Designing a minibinder against a bacterial Rrf2 family transcriptional regulator

The target, an Rrf2 family transcriptional regulator, has this sequence: MGLSSRVKYALLALLELASHPASAPPLTIGEITGRQAIPDRYLEQILTSLRRGGIVQSQRGSRGGYTLAREAWQVTLLEIVVLVDGDRKETESNETPTIERDIVREIWEQASGQAQAVLGRYTLQNLVQKRDARKQKNPMYYI

The starting binder, 63 residues long, has this one: SPTRRRLERLEAAYDSVKPEDYNHFASILRIIIYKTKSEENRAYARSLLNRIEAKIRAYMAAQ

Backbone model:
């Protein structure tokens, strides 16, 4: 199970927002795409989803842009994944229950629960900390 | 409803949540609030979210 492009772009955008000084003006879409190669139209859709989910906030006007709406330590990867990719996708509805269907569903729910637990333990702050630690070890990233 | 049963299980587990799982617990509740079409379930989830957020603030202050 791979990382979707939408989730990857959302995490990259959120890393830029989390690293942005609170004293600086909000980041524009153009500034985010200039730092991370994210397609503009996907970024706008992603930011809309994150805003509706209360992870980012926007300001209007010529100097408008985006900031985090919650502290980075309060935002889990699970929440980001669900807001960006967690809408319905496939599968059936109104299925007739069978023993076989129940067994398959139960096993898949267990596997999914383990994946959700992992994603729920990582926060945006954890990603920021990993980024900062690597920059300290490899100063060439700043040059 | 499946959502109501999930909320009841989360409430039953509330006092047993370890600090390493506080944010995960809160995220589940935020996801329910975002997705549910039931105002009753949204209110229930919001009440639990307020409680765990208070635990998180107390924990962070003690660090």
């Amino acid at each position: 199970m791979g990382l979707s492009s939408r989730v990857k772009y959302a995490l990259l955008a959120l890393l830029e927002l989390a690293s942005h000084p609170a004293s600086a003006p909000p980041l524009t879409i153009g500034e985010i795409t200039g730092r991370q190669a994210i397609p503009d139209r996907y970024l706008e859709q992603i930011l809309t989803s994150l805003r509706r989910g209360g992870i980012v906030q926007s300001q209007r006007g010529s100097r408008g842009g985006y900031t985090l709406a919650r502290e980075a330590w309060q935002v889990t990867l699970l929440e980001i994944v669900v807001l960006v990719d967690g809408d319905r996708k496939e599968t059936e509805s109104n299925e007739t229950p069978t023993i076989e269907r129940d067994i398959v569903r139960e096993i898949w729910e267990q596997a999914s629960g383990q994946a959700q637990a992992v994603l729920g333990r990582y926060t945006l702050q954890n990603l920021v900390q990993k980024r900062d630690a690597r920059k300290q070890k490899n100063p060439m990233y700043y040059i | 409803s499946p959502t109501r049963r999930r909320l009841e299980r989360l409430e039953a587990a509330y006092d047993s949540v370890k600090p390493e799982d506080y944010n995960h617990f809160a995220s589940i509740l935020r996801i329910i609030i975002y997705k549910t079409k039931s105002e009753e379930n949204r209110a229930y989830a919001r009440s639990l979210l307020n409680r765990i957020e208070a635990k998180i603030r107390a924990y962070m202050a003690a660090q």

The site is mostly helical, with the target's nonpolar Trp73, Leu78, Val82 and Leu83 among polar residues such as Arg70, Gln74 and Arg121. The binder meets it with its second helix, which includes positions 20 to 35, and its third, which includes positions 39 to 60. All structures and binding changes here are computed predictions, not measurements. Each step mutates the baseline, the best binder so far.

What happens with glutamate in place of Ile31? Predicted binding is sharply reduced. The isoleucine rests against the target's Leu78 and Val82, whereas the variant cannot be placed reliably. Burying a charge against these nonpolar side chains is probably costly.

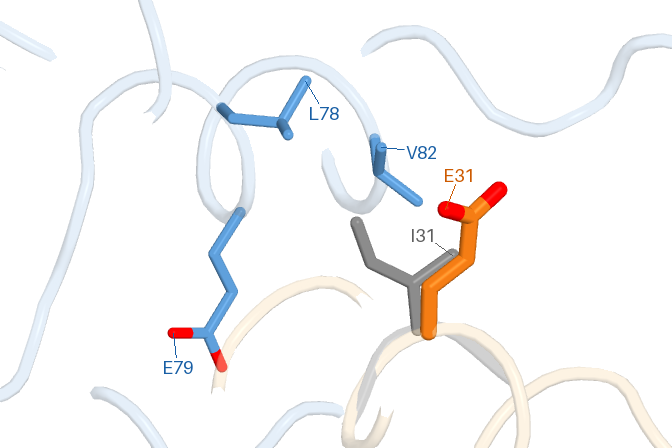
Glutamate in place of Ile31 near target Leu78, Glu79 and Val82, with the old side chain gray, the new one orange and target residues blue. In every panel, a dashed line is a polar contact in that particular model; a bond that most other predictions lack is treated as absent in the text.

What about arginine in place of Asn23 and lysine in place of Ile31? The pair comes out far behind in the prediction. Asn23 hydrogen-bonds to the backbone of target Trp73 and Ile31 covers nonpolar surface; with both replaced, no dependable complex emerges. Charge at position 31 is again suspect, though the arginine may contribute.

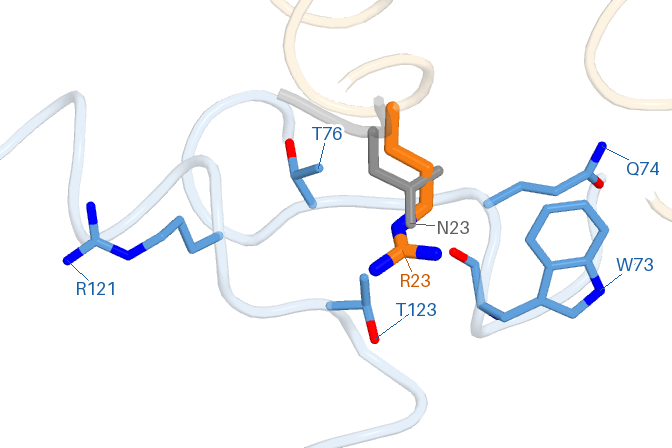
Arginine in place of Asn23, with target Trp73, Thr76 and Thr123.

How does the binder fare with phenylalanine in place of Arg30 and arginine in place of Tyr34? This is predicted to be highly damaging. Arg30 lies against target Arg70 and Glu79, and Tyr34 against target Leu83. The variant's position is uncertain, so its contacts cannot show which mutation matters.

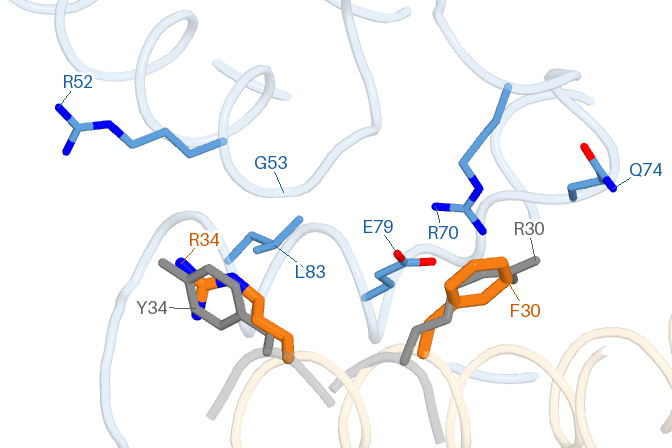
Phenylalanine in place of Arg30 and arginine in place of Tyr34, with target Arg70, Glu79 and Leu83.

What follows from threonine in place of Asn23 and tyrosine in place of Arg30? Predicted binding is improved, and both mutations enter the baseline. Position 23 moves its hydrogen bond from the target backbone at Trp73 to that at Gly120, and touches target Thr123. Tyr30 still meets target Arg70 and Glu79 and adds a hydrogen bond to Gln74; being neutral, it plausibly relieves repulsion from Arg70.

Elsewhere, binder Glu53 gains a hydrogen bond to target Gln74, binder Ile31 reaches target Glu79, and binder Ser27 loses its hydrogen bond to target Thr76. Neither mutation can be credited alone.

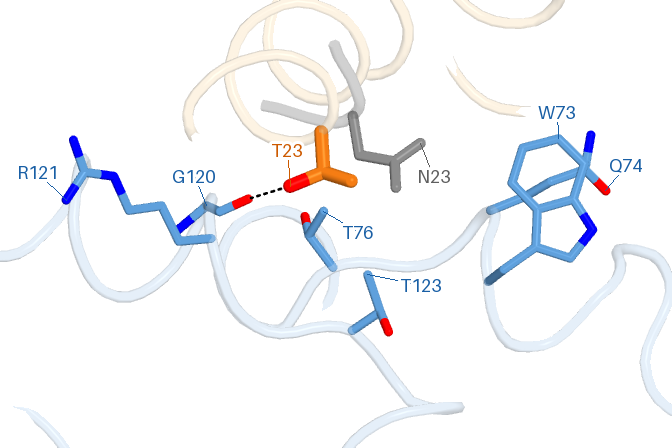
Threonine in place of Asn23, with target Trp73, Gly120 and Thr123.

What does isoleucine in place of Glu20 do? It is predicted to be advantageous and is carried forward. A salt bridge with target Arg121 gives way to packing against that residue, and binder His24 gains contact with target Gln116. Binder Asp21 already pairs with the arginine's charge, so covering its hydrocarbon stem may be more useful than supplying another acid.

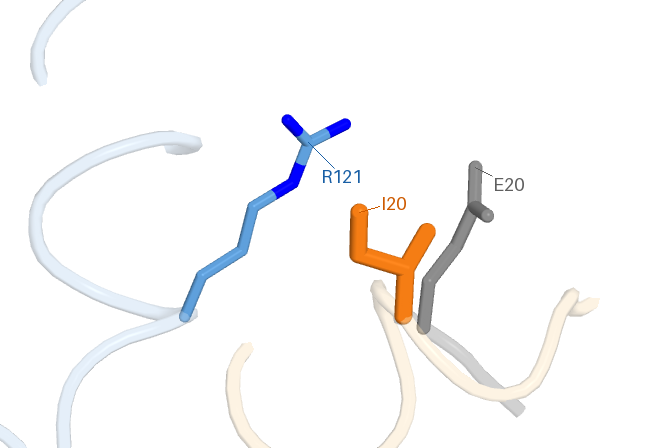
Isoleucine in place of Glu20, beside target Arg121.

What comes of tyrosine in place of His24, alanine in place of Ser27 and aspartate in place of Glu39? The trio comes out ahead in the prediction and joins the baseline. Tyr24 keeps the histidine's contacts with target Gln116, Ala117 and Gly120, including a backbone hydrogen bond to Gly120, and also reaches Leu78. Ala27 sits against target Thr76 as serine did, while neither residue at 39 touches the target consistently. The larger ring's added nonpolar contact is a plausible cause, but this step does not isolate it.

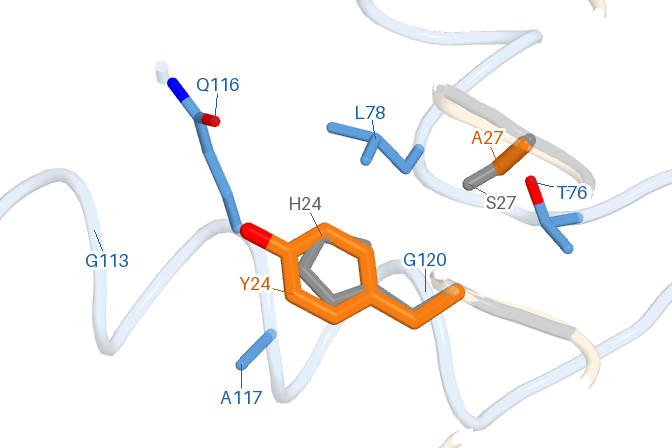
Tyrosine in place of His24 and alanine in place of Ser27, with target Thr76, Leu78 and Gln116.

How about methionine in place of Tyr34, phenylalanine in place of Ile56 and alanine in place of Met60? Together they are predicted to be strongly deleterious. In the baseline, Tyr34 spans target Arg52, Gly53 and Leu83; methionine retains only Leu83. Phe56 still meets target Trp73, but Ala60 loses it, and binder Glu53 stops packing against target Gln74. Thinner coverage on both helices may explain the drop.

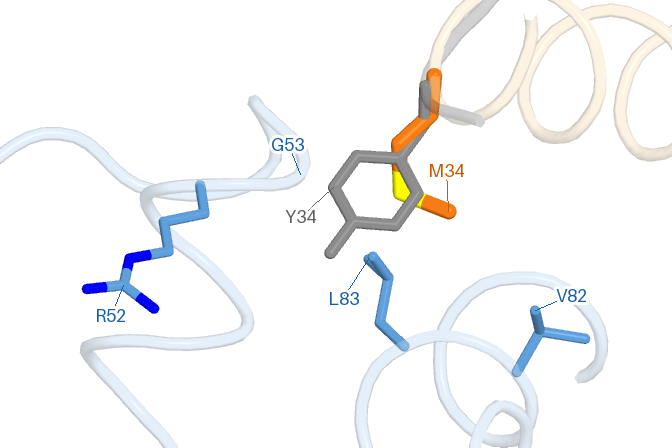
Methionine in place of Tyr34, with target Arg52, Gly53 and Leu83.

What is the effect of glutamine in place of Glu53 and phenylalanine in place of Met60? Predicted binding is greatly reduced. Glu53 lies against target Trp73 and hydrogen-bonds to Gln74, whereas glutamine only grazes them; Phe60 likewise loses most of methionine's contact with Trp73. Binder Tyr30 also loses its bond to Gln74. A new salt bridge from binder Lys35 to target Asp87 apparently cannot compensate.

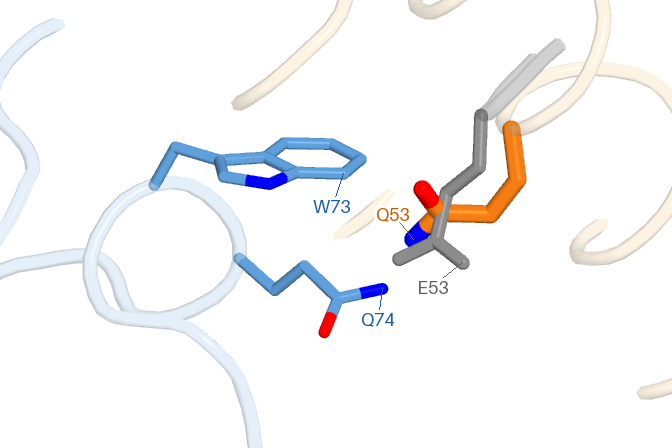
Glutamine in place of Glu53, with target Trp73 and Gln74.

What happens with phenylalanine in place of Tyr34, valine in place of Glu53 and isoleucine in place of Arg57? The prediction puts this variant far behind, with no trustworthy placement. It removes the Tyr34 hydroxyl, the acid that bonds to target Gln74 and an arginine lying against target Trp73. Any of these losses could matter.

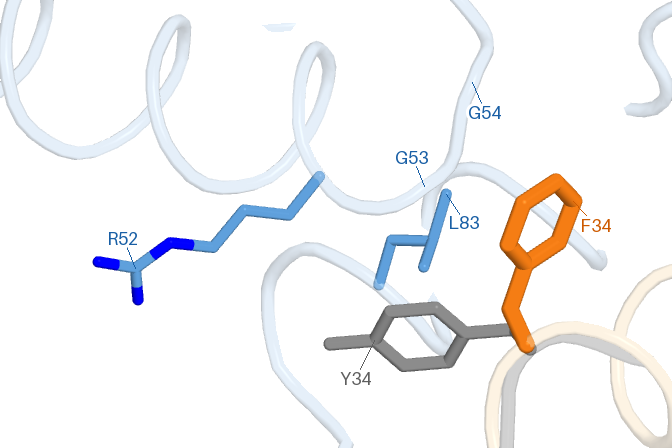
Phenylalanine in place of Tyr34, with target Arg52, Gly53 and Leu83.

And aspartate in place of Glu53? This mutation is predicted to be severely damaging. Aspartate keeps the charge but is one carbon shorter, and scarcely reaches target Trp73 and Gln74. Glutamate's length therefore seems important for its packing and hydrogen bond.

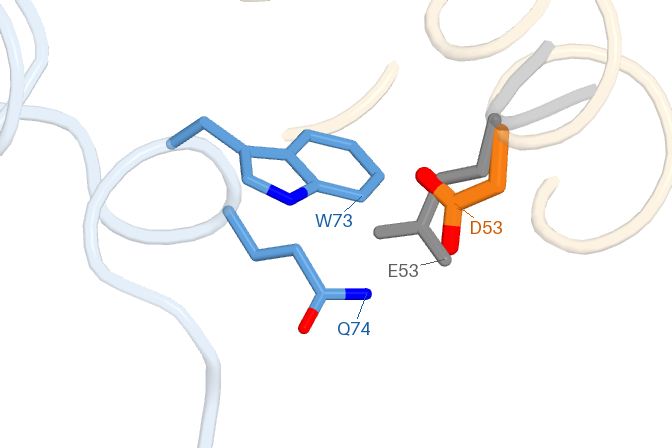
Aspartate in place of Glu53, with target Trp73 and Gln74.

How does lysine in place of Tyr34 fare? Predicted binding is reduced. Lysine keeps contact with target Gly53 but loses Arg52 and Leu83, although binder Lys35 gains a salt bridge with target Asp87. A slender, charged chain probably covers this surface less well than a ring.

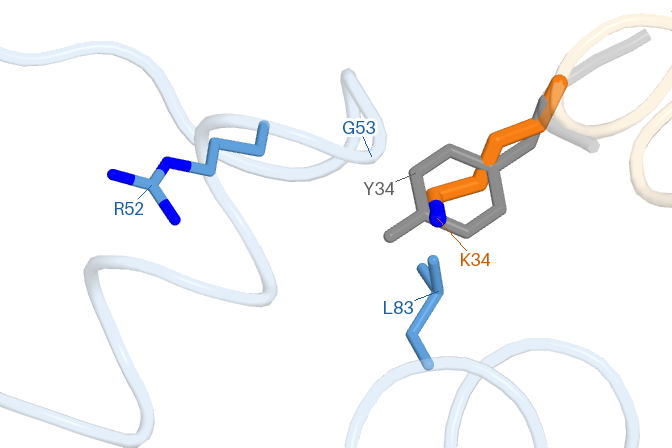
Lysine in place of Tyr34, with target Arg52, Gly53 and Leu83.

What does tyrosine in place of Ile31 do? It comes out far behind in the prediction. Isoleucine touches target Leu78, Glu79 and Val82, but tyrosine meets only Val82, and binder Glu53 loses its packing against target Gln74. The ring may be too bulky to settle here.

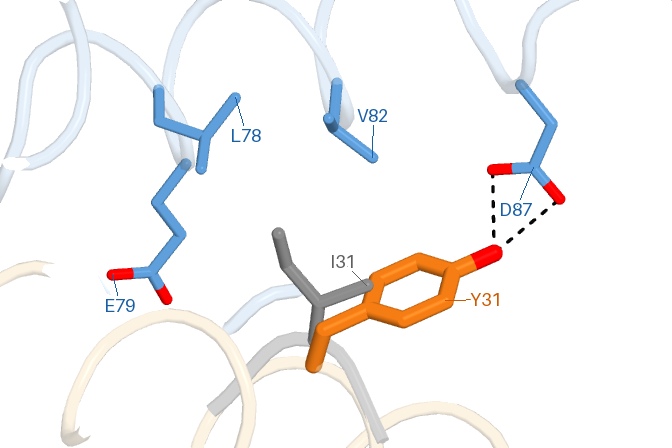
Tyrosine in place of Ile31, with target Leu78, Glu79 and Val82.

What about tryptophan in place of Asp21, asparagine in place of Tyr24 and aspartate in place of Tyr30? The combination is predicted to be very deleterious, and its docking is unresolved. It removes the acid paired with target Arg121 and both tyrosine rings, and could bring a negative charge near target Glu79. These possible costs cannot be separated.

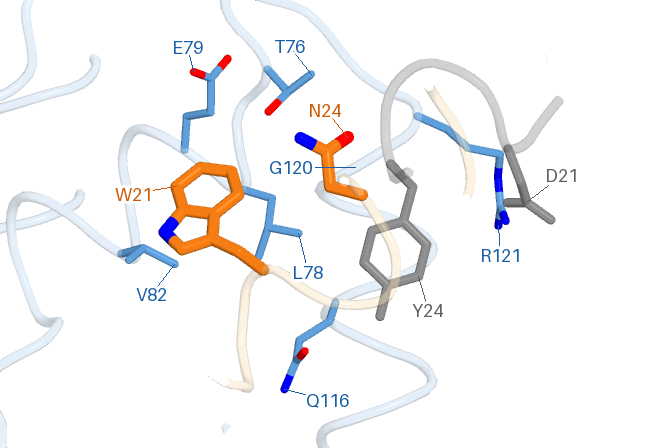
Asparagine in place of Tyr24 and tryptophan in place of Asp21, with target Leu78, Gly120 and Arg121.

What follows from methionine in place of Tyr24 and lysine in place of Arg57? The pair falls behind in the prediction. Met24 keeps the tyrosine's partners and backbone hydrogen bond, and Lys57 still lies against target Trp73, so the contacts do not explain the decline.

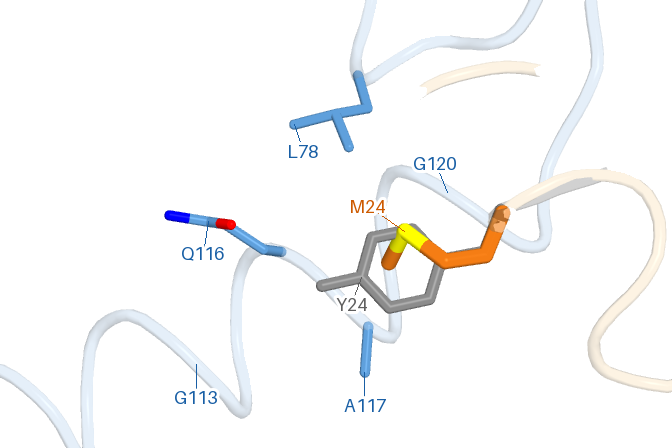
Methionine in place of Tyr24, with target Leu78, Gln116, Ala117 and Gly120.

What comes of leucine in place of Asp21, histidine in place of Lys35 and lysine in place of Glu53? Predicted binding is steeply reduced, and no clear bound arrangement appears. Lys35 only brushes target Val82, so the likelier causes are losing Asp21's salt bridge to target Arg121 and Glu53's hydrogen bond to target Gln74.

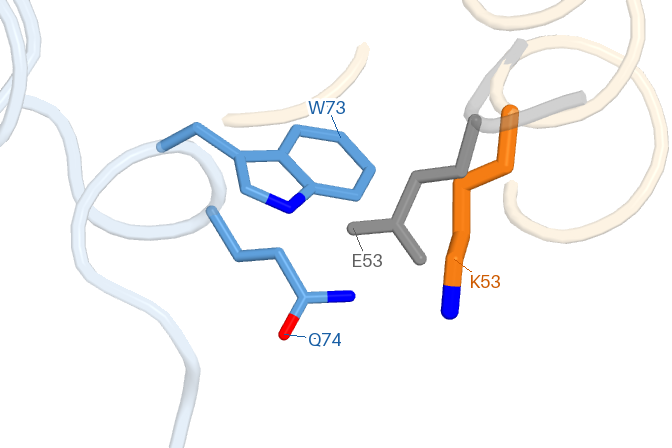
Lysine in place of Glu53, with target Trp73 and Gln74.

How do leucine in place of Ile20 and valine in place of Ile31 fare? They are predicted to be highly damaging together. Leu20 slips almost out of contact with target Arg121, while the smaller Val31 keeps target Val82 but loses Leu78 and Glu79. Both positions stay nonpolar, which suggests that shape and reach matter too.

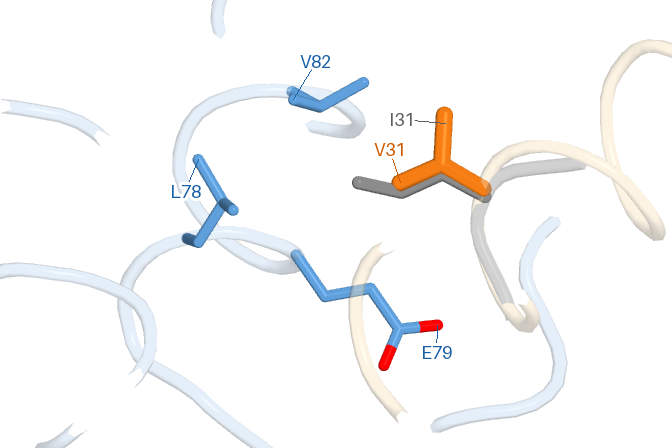
Valine in place of Ile31, with target Leu78, Glu79 and Val82.

What is the effect of arginine in place of Ala27? The prediction is strongly deleterious. Alanine sits against target Thr76, while the arginine variant has no reliable position on the target. There is probably too little room for a long, charged side chain.

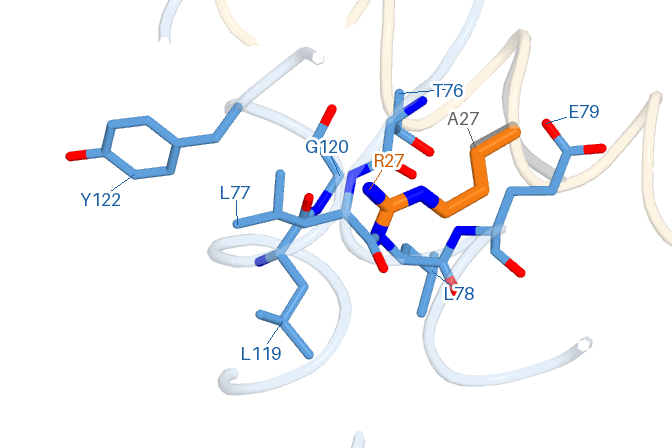
Arginine in place of Ala27, laid onto the baseline's pose, with target Thr76, Leu78 and Gly120.

The best design overall, far ahead of the start in predicted binding, carries the new residues Ile20, Thr23, Tyr24, Ala27, Tyr30 and Asp39: SPTRRRLERLEAAYDSVKPIDYTYFAAILYIIIYKTKSDENRAYARSLLNRIEAKIRAYMAAQ

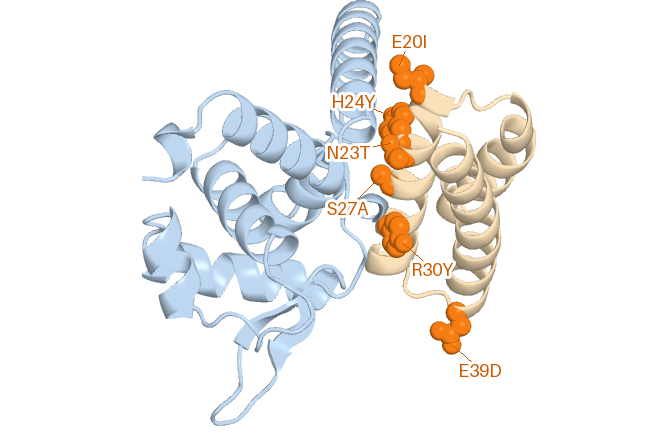
The final complex, with the target pale blue, the binder pale orange and side chains that differ from the start as orange spheres.

What does this target want from a binder? Along the second helix, the predictions favor closely fitted packing: isoleucine at 31 against target Leu78 and Val82, a small residue at 27 against target Thr76, and tyrosines at 24, 30 and 34 reaching target Leu78, Gln74 and Leu83 respectively. They favor isoleucine at 20 beside an acid at 21 for target Arg121, and threonine at 23 bonding to the target backbone. On the third helix, they favor glutamate at 53 for target Gln74, with Ile56, Arg57 and Met60 gathered against target Trp73. Several of these preferences rest on combined mutations; the most direct evidence concerns positions 20, 27, 31, 34 and 53. The predictions argue against a charge or a large ring at 31, a long charged chain at 27 or 34, and a shortened acid at 53.